The surface that this nanobody covers consists of two helices and a loop on the flavodoxin-like domain of S-adenosyl-L-methionine-dependent tRNA 4-demethylwyosine synthase from rice (Oryza sativa subsp. japonica). One helix presents small and nonpolar residues beside an arginine. The other mixes glutamates with hydrophobic side chains, and the loop leading into it is rich in glycine and aspartate. All structures and binding effects described here come from computation, and none has been measured.

Target sequence: PTLLYASATGTSKALAAGLSRRLAEAGVTAHPADAAAFDPDDLPSLPLLLLVLPTHDGGAPPPAAAFLARWLEESAADFRAGAALLSGLRFAVFGVGSRAYGETFNAAARSFSRWLRALGAAEVVAVGEGDVDGGDLEVVFEEWCGRVV

Starting nanobody: QVQLQESGGGLVQAGGSLRLSCTTSGFTDGIYRLSWFRQAPGEEREFVGAISLDYGITYYADSVKGRFTISRDNAKNTFYLQMNSLKTEDTAVYYCAATLNPRRGLSDPENYDYWGQGTQVTVSS

Computed backbone of the complex, before any changes:
């Protein structure tokens, strides 16, 4: 599996490291990698994508995931890309957000899920909805990890 | 006896720096989260920042992001609040607080069961 994080503050990176440890305990090797370094042209050849990312101002993806987000959005809107471009891909997304932002709470994670599904990828668990202000971010993450592993 | 003890408060000029310490003792079950709160005269206690001890993730109020940093020295059972670029509005009594319960929210003082006595920080212009 490919495990990506996008974080300016280290939160998503720390959570991704935790998922990596849980996968390793289950016999699966997935080293966390920065989404900024990931080449989206590799997506059609992947069996599994795991993604931990925050939402930035206005519901935007973080800068580290901006290129990946643009690739996905443009591909999902392109009739010629086809609804099956990522049909061999399974995925799960965990969002790191804040309920103080109301309608944009974890909007980036929901957008990634929408684009991936539009391209034929299969979502293996519902989008994880982490809330940094709720105090239970890590518990919600652990529960989401249990559904993924 | 569970105890939290703050230290490091004092008077500092605006733009200056100060480091607060919180020493923990007596916790047999382990602390889930350590937090700093502050209270200015006539104001309610305000969340400043926290560290979770399982993942090591730090959290900050928007008013202090980029200026304050939380860290921990496991060998000394001490966690720190490094305050840089201090402003007069940072003047307050600063409190260390702990919860053992991962289901409690970050910012409500009622979610914390253990508190220190506070240390005064005064930022002069």
């Amino acid at each position: 599996p490919t495990l990506l994080y996008a974080s300016a503050t280290g939160t998503s990176k720390a959570l991704a490291a935790g998922l990596s440890r849980r996968l390793a305990e289950a016999g699966v090797t997935a080293h966390p990698a920065d989404a900024a370094a990931f080449d989206p042209d590799d997506l059609p050849s992947l069996p599994l994508l795991l993604l931990v990312l925050p939402t930035h101002d206005g519901g935007a993806p973080p800068p580290a995931a901006a290129f990946l987000a643009r690739w996905l959005e443009e591909s999902a809107a392109d009739f010629r890309a086809g609804a099956a471009l990522l049909s061999g891909l399974r995925f799960a997304v965990f969002g790191v957000g804040s309920r103080a932002y109301g309608e944009t709470f974890n909007a980036a994670a929901r957008s990634f899920s929408r684009w991936l599904r539009a391209l034929g990828a299969a979502e293996v668990v519902a989008v994880g909805e982490g809330d940094v202000d709720g105090g239970d971010l890590e518990v919600v993450f652990e529960e989401w990890c249990g559904r993924v592993v | 006896q569970v105890q939290l003890q703050e230290s490091g408060g004092g008077l500092v000029q605006a733009g200056g720096s100060l480091r607060l310490s919180c020493t923990t003792s007596g916790f047999t079950d382990g602390i889930y989260r350590l937090s700093w709160f502050r209270q200015a005269p006539g104001e309610e206690r305000e969340f400043v920042g926290a560290i979770s001890l399982d993942y090591g993730i730090t959290y900050y109020a928007d008013s202090v992001k980029g200026r304050f940093t939380i860290s921990r020295d496991n060998a000394k059972n001490t966690f720190y609040l490094q305050m840089n670029s201090l402003k007069t509005e940072d003047t307050a009594v600063y409190y260390c607080a702990a919860t053992l319960n991962p289901r409690r929210g970050l910012s409500d003082p009622e979610n914390y069961d253990y508190w220190g006595q506070g240390t005064q920080v005064t930022v002069s212009s």

Residues are numbered sequentially along each chain, not by an antibody scheme. Initially, binder Tyr32, Ser52 and Tyr59 hydrogen-bond to target Glu138, while Tyr55 and Ile57 of CDR2 lie across both helices. CDR3 reaches the acidic helix and the loop. Each mutant is built on, and compared with, the best design so far, called the parent sequence.

Mutant p.Asp54Tyr has enhanced predicted binding to the target. The CDR2 aspartate has no stable partner, whereas the tyrosine rests against target Arg21 and hydrogen-bonds to it through the binder backbone. An aromatic ring offers arginine a broad surface, which may explain the gain, although binder Ile57 loses touch with target Thr11. Tyr54 enters the parent sequence.

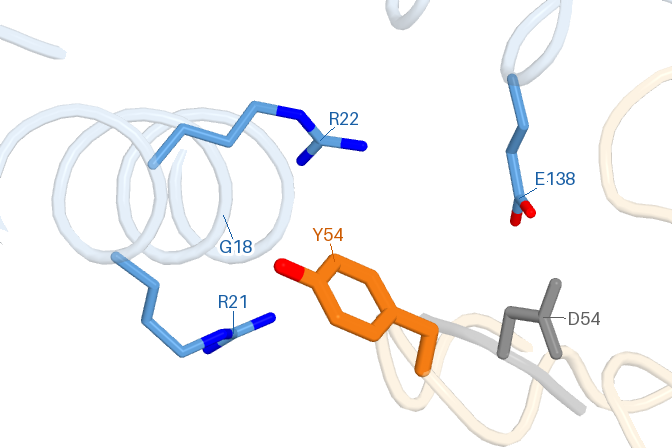
Substitution p.Asp54Tyr with target Gly18, Arg21, Arg22 and Glu138, the old side chain in gray, the new one in orange and target residues in blue. Dashes in these pictures mark polar contacts in a single prediction; the text counts only contacts that most of the models share.

Combining p.Gly30Ser, p.Tyr54Asp, p.Asn101Glu and p.Pro102Leu makes predicted binding weaker. In the parent sequence, Tyr54 meets target Arg21 and Pro102 meets target Glu142, while Gly30 and Asn101 have no lasting contacts. The mutant cannot be placed reliably, and the loss cannot be assigned to any one substitution.

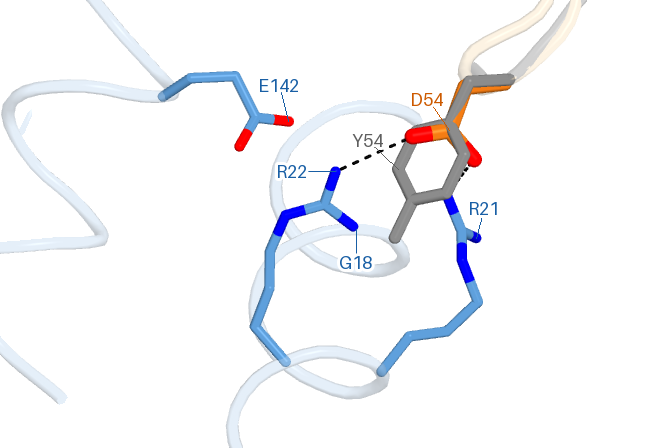
Substitution p.Tyr54Asp with target Gly18, Arg21, Arg22 and Glu142.

The modelled interaction between the target and the p.Tyr55Asn, p.Ile57Arg, p.Arg104Met, p.Leu106His variant suffers greatly. Between them, binder Tyr55 and Ile57 cover target Ala14, Leu15, Gly18 and Phe141, a nonpolar patch that probably suits asparagine and arginine poorly. However, the new arrangement is uncertain, and the substitutions also affect binder Leu106, which holds target Gly135, and Arg104, which grazes target Val139.

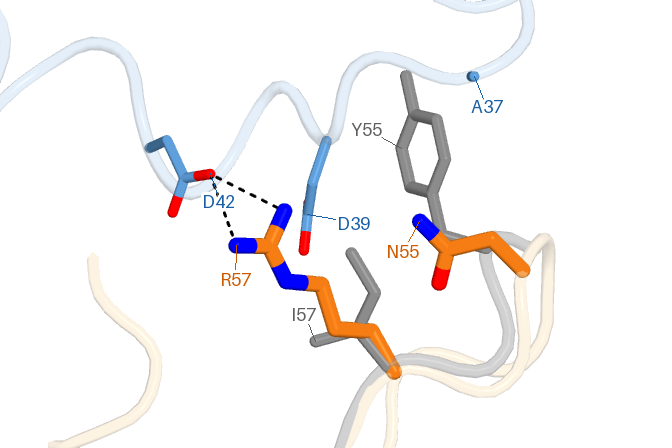
Substitutions p.Tyr55Asn and p.Ile57Arg, with the old binder overlaid on the new pose, beside target Ala37, Asp39 and Asp42.

In mutant p.Tyr32Arg, computed binding is preserved. The CDR1 tyrosine's hydrogen bond to target Glu138 gives way to salt bridges with Glu138 and Glu142. Among other shifts, binder Tyr59 moves its hydrogen bond to the backbone of Glu138, and Ile57 leaves target Ala14, so rearrangement may offset the charge pairing. The parent sequence keeps Tyr32.

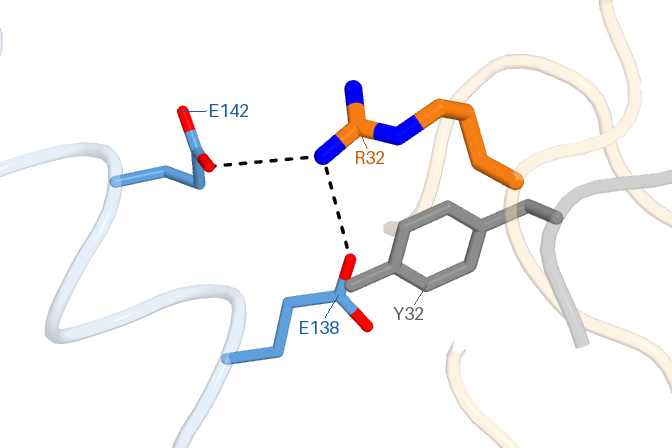
Substitution p.Tyr32Arg with target Glu138 and Glu142.

Pairing p.Tyr32His with p.Arg103Trp makes expected binding weaker. Histidine may be too short to reproduce the tyrosine's bond to target Glu138, and tryptophan removes a positive charge lying loosely near target Glu142 and Glu143. Without a dependable model of the mutant complex, both explanations remain tentative.

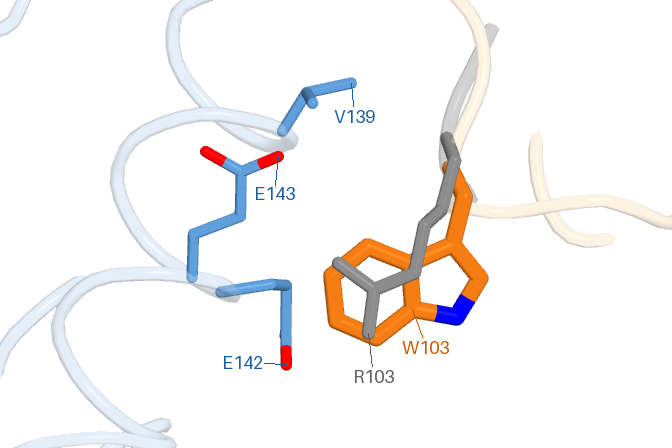
Substitution p.Arg103Trp with target Val139, Glu142 and Glu143.

The predicted interaction between the target and the p.Leu106Ile variant is essentially unaffected. Either residue in this CDR3 position sits against target Gly135 and forms a backbone-to-backbone hydrogen bond with it, a contact apparently indifferent to where the side chain branches. The parent sequence is unchanged.

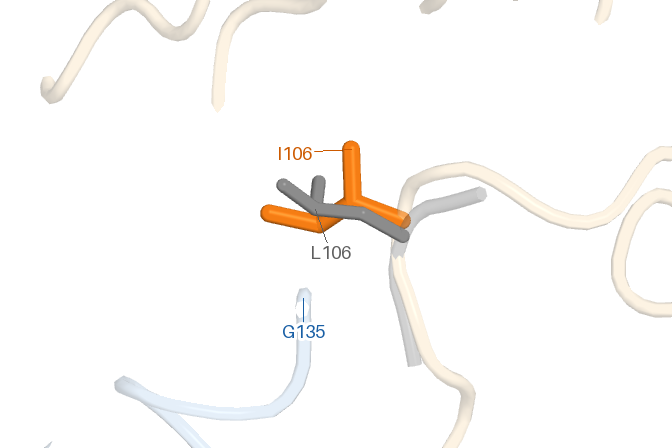
Substitution p.Leu106Ile with target Gly135.

Mutant p.Gly105Ser preserves modelled binding. The glycine only brushes target Gly135 and Val139, and serine adds an equally faint touch on Asp136. Elsewhere, binder Asp62 approaches the like-charged target Asp133, and Tyr55 loses contact with target Gly18. Serine seems to fit without contributing, and is not retained.

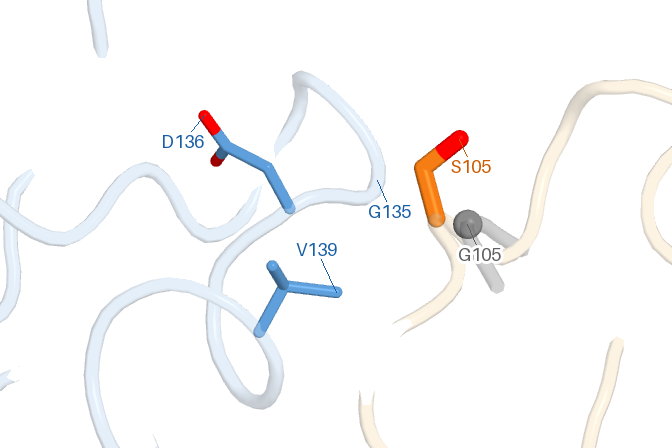
Substitution p.Gly105Ser with target Gly135, Asp136 and Val139.

Together, p.Tyr55Met and p.Leu106Tyr make predicted binding much weaker. The ring of binder Tyr55 spans target Leu15, Gly18, Glu138 and Phe141, and a flexible methionine may fill that space poorly. Tyrosine could also be too bulky where leucine meets target Gly135. No reliable structure emerges to distinguish these possibilities.

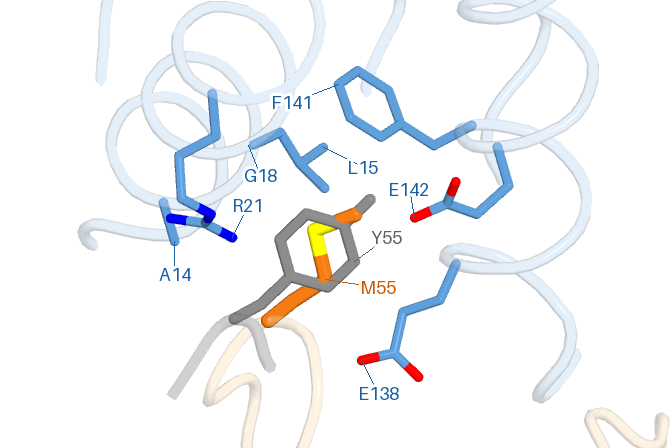
Substitution p.Tyr55Met with target residues including Leu15, Gly18, Glu138 and Phe141.

For the p.Tyr32His, p.Tyr55Ile, p.Pro102Arg, p.Gly105Leu variant, the computed interaction suffers severely. The binder gives up the hydroxyl that bonds to target Glu138 and the ring that bridges the helices, while larger side chains arrive at positions facing target Glu142 and Gly135. Lost contacts and crowding are both plausible, but the mutant's placement is unresolved.

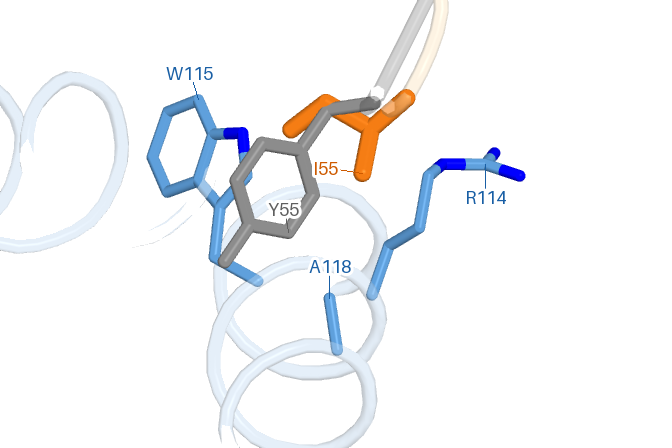
Substitution p.Tyr55Ile, with the old binder overlaid on the new pose, beside target Arg114, Trp115 and Ala118.

In mutant p.Tyr54Gln, predicted binding is diminished. Glutamine can form hydrogen bonds but lacks the flat ring that tyrosine lays against target Arg21. Its own contacts are uncertain, though the result suggests that the ring is useful in this parent sequence.

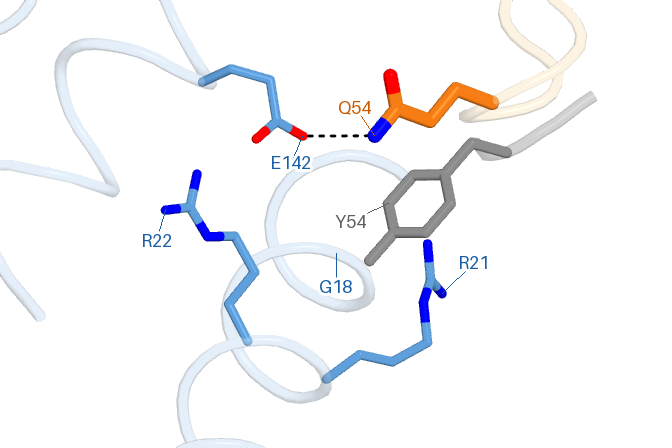
Substitution p.Tyr54Gln with target Gly18, Arg21, Arg22 and Glu142.

Introducing p.Arg33Tyr with p.Pro102Leu makes modelled binding much stronger. Binder Arg33 has no persistent contact in the parent sequence, whereas Tyr33 presses against target Glu138. Proline reaches only target Glu142, but leucine covers Glu138, Val139 and Glu142. Binder Tyr32, Ile57 and Tyr59 also gain packing, on target Glu138, Thr11 and Leu137 respectively. The acidic helix thus appears to reward nonpolar cover of its valine and the carbon stems of its glutamates. The two effects cannot be separated, and both substitutions join the parent sequence.

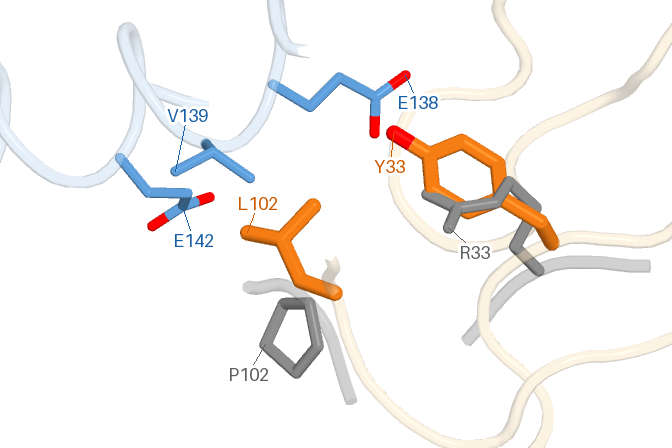
Substitutions p.Pro102Leu and p.Arg33Tyr with target Glu138, Val139 and Glu142.

The expected interaction between the target and the p.Tyr32Lys, p.Tyr59Lys, p.Leu102Tyr, p.Leu106Thr variant suffers heavily. Both of the original tyrosines flank and hydrogen-bond to target Glu138, a geometry that lysines probably cannot copy despite their complementary charge. The leucines lying on the acidic helix and the loop are replaced too, and no trustworthy complex shows which loss matters most.

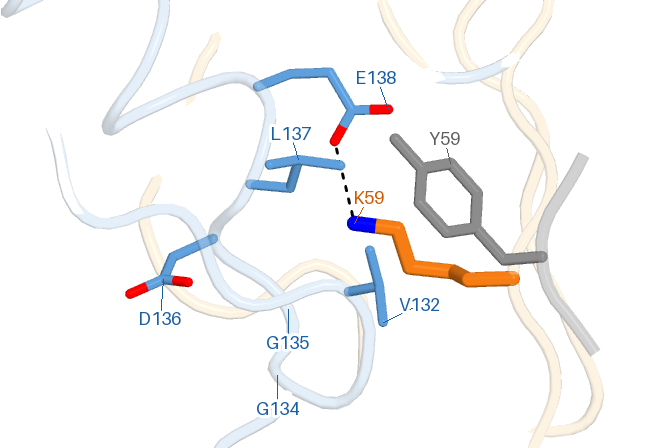
Substitution p.Tyr59Lys with target residues including Gly135, Asp136, Leu137 and Glu138.

The mutant carrying p.Gly30Ser, p.Asn101Glu, p.Gly105Arg and p.Leu106Ile has slightly enhanced predicted binding. Binder Arg105 keeps the glycine's backbone hydrogen bond to target Asp136 and adds one between its own backbone and that of target Gly135. Ile106 maintains the leucine's contacts, binder positions 30 and 101 still lack stable partners, and Tyr32 loses its packing against target Glu138. The added bond may account for the small gain, although it is not tested in isolation. All four substitutions are carried forward.

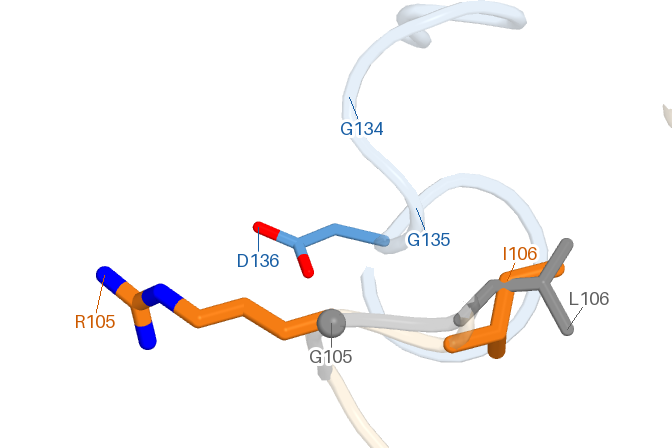
Substitutions p.Gly105Arg and p.Leu106Ile with target Gly134, Gly135 and Asp136.

On this parent sequence, p.Tyr54Asp makes computed binding little different. The tyrosine now only skims target Arg21 and Glu142. Aspartate forms a salt bridge with the arginine but sits near the glutamate, so attraction and repulsion may cancel. Tyr54 stays, although its value seems to depend on the rest of the interface.

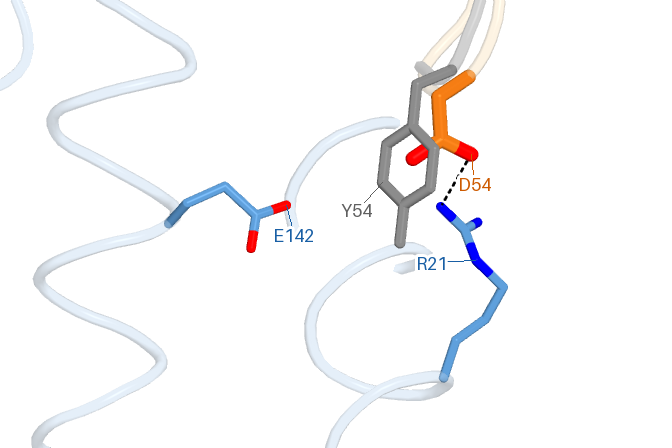
Substitution p.Tyr54Asp with target Arg21 and Glu142.

The predicted interaction with the p.Tyr33Asn, p.Ile57His, p.Leu102Tyr, p.Arg104Thr variant suffers greatly. In the parent sequence, Tyr33 and Leu102 cover the acidic helix, Ile57 covers target Thr11, Ala14 and Leu15, and Arg104 forms salt bridges with target Asp136 and Glu143. Packing and charge pairing are probably disrupted together, but the mutant's position is too uncertain to confirm this.

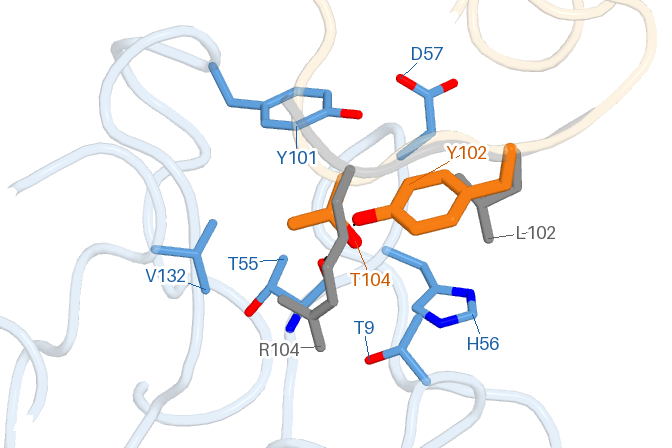
Substitutions p.Arg104Thr and p.Leu102Tyr, with the old binder overlaid on the new pose, beside target Thr9, Thr55, His56, Asp57, Tyr101 and Val132.

The best design overall carries p.Gly30Ser, p.Arg33Tyr, p.Asp54Tyr, p.Asn101Glu, p.Pro102Leu, p.Gly105Arg and p.Leu106Ile. It is predicted to bind far better than the starting nanobody, with moderate confidence in the modelled interface.

Its sequence: QVQLQESGGGLVQAGGSLRLSCTTSGFTDSIYYLSWFRQAPGEEREFVGAISLYYGITYYADSVKGRFTISRDNAKNTFYLQMNSLKTEDTAVYYCAATLELRRRISDPENYDYWGQGTQVTVSS

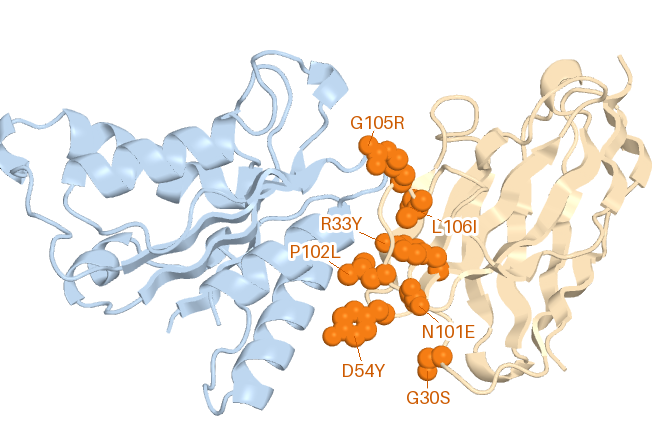
The whole final complex, with the target in pale blue, the binder in pale orange and side chains that differ from the start as orange spheres.

The predictions favor a binder that surrounds target Glu138 with hydroxyl groups, from Tyr32, Ser52 and Tyr59, and covers the acidic helix with aromatic and aliphatic side chains, Tyr33 and Leu102 together giving the largest gain. They also favor a ring at binder position 55 and a branched hydrophobic residue at 57, over the patch around target Leu15. The target loop is held largely through the backbone of binder residues 105 and 106, with leucine or isoleucine serving equally at 106. Positive charge fits at the rim, where binder Arg104 meets target Asp136 and Glu143 and framework Lys65 meets target Asp133, while tyrosine at binder position 54 helps in some backgrounds only.

The changes to avoid, although seen only in combinations, are removing the Tyr55 ring, placing polar or charged residues at binder position 57, enlarging Leu102 to tyrosine, and trading the hydrogen-bonding tyrosines for lysines. On this acidic surface, the models reward close fit more consistently than added positive charge.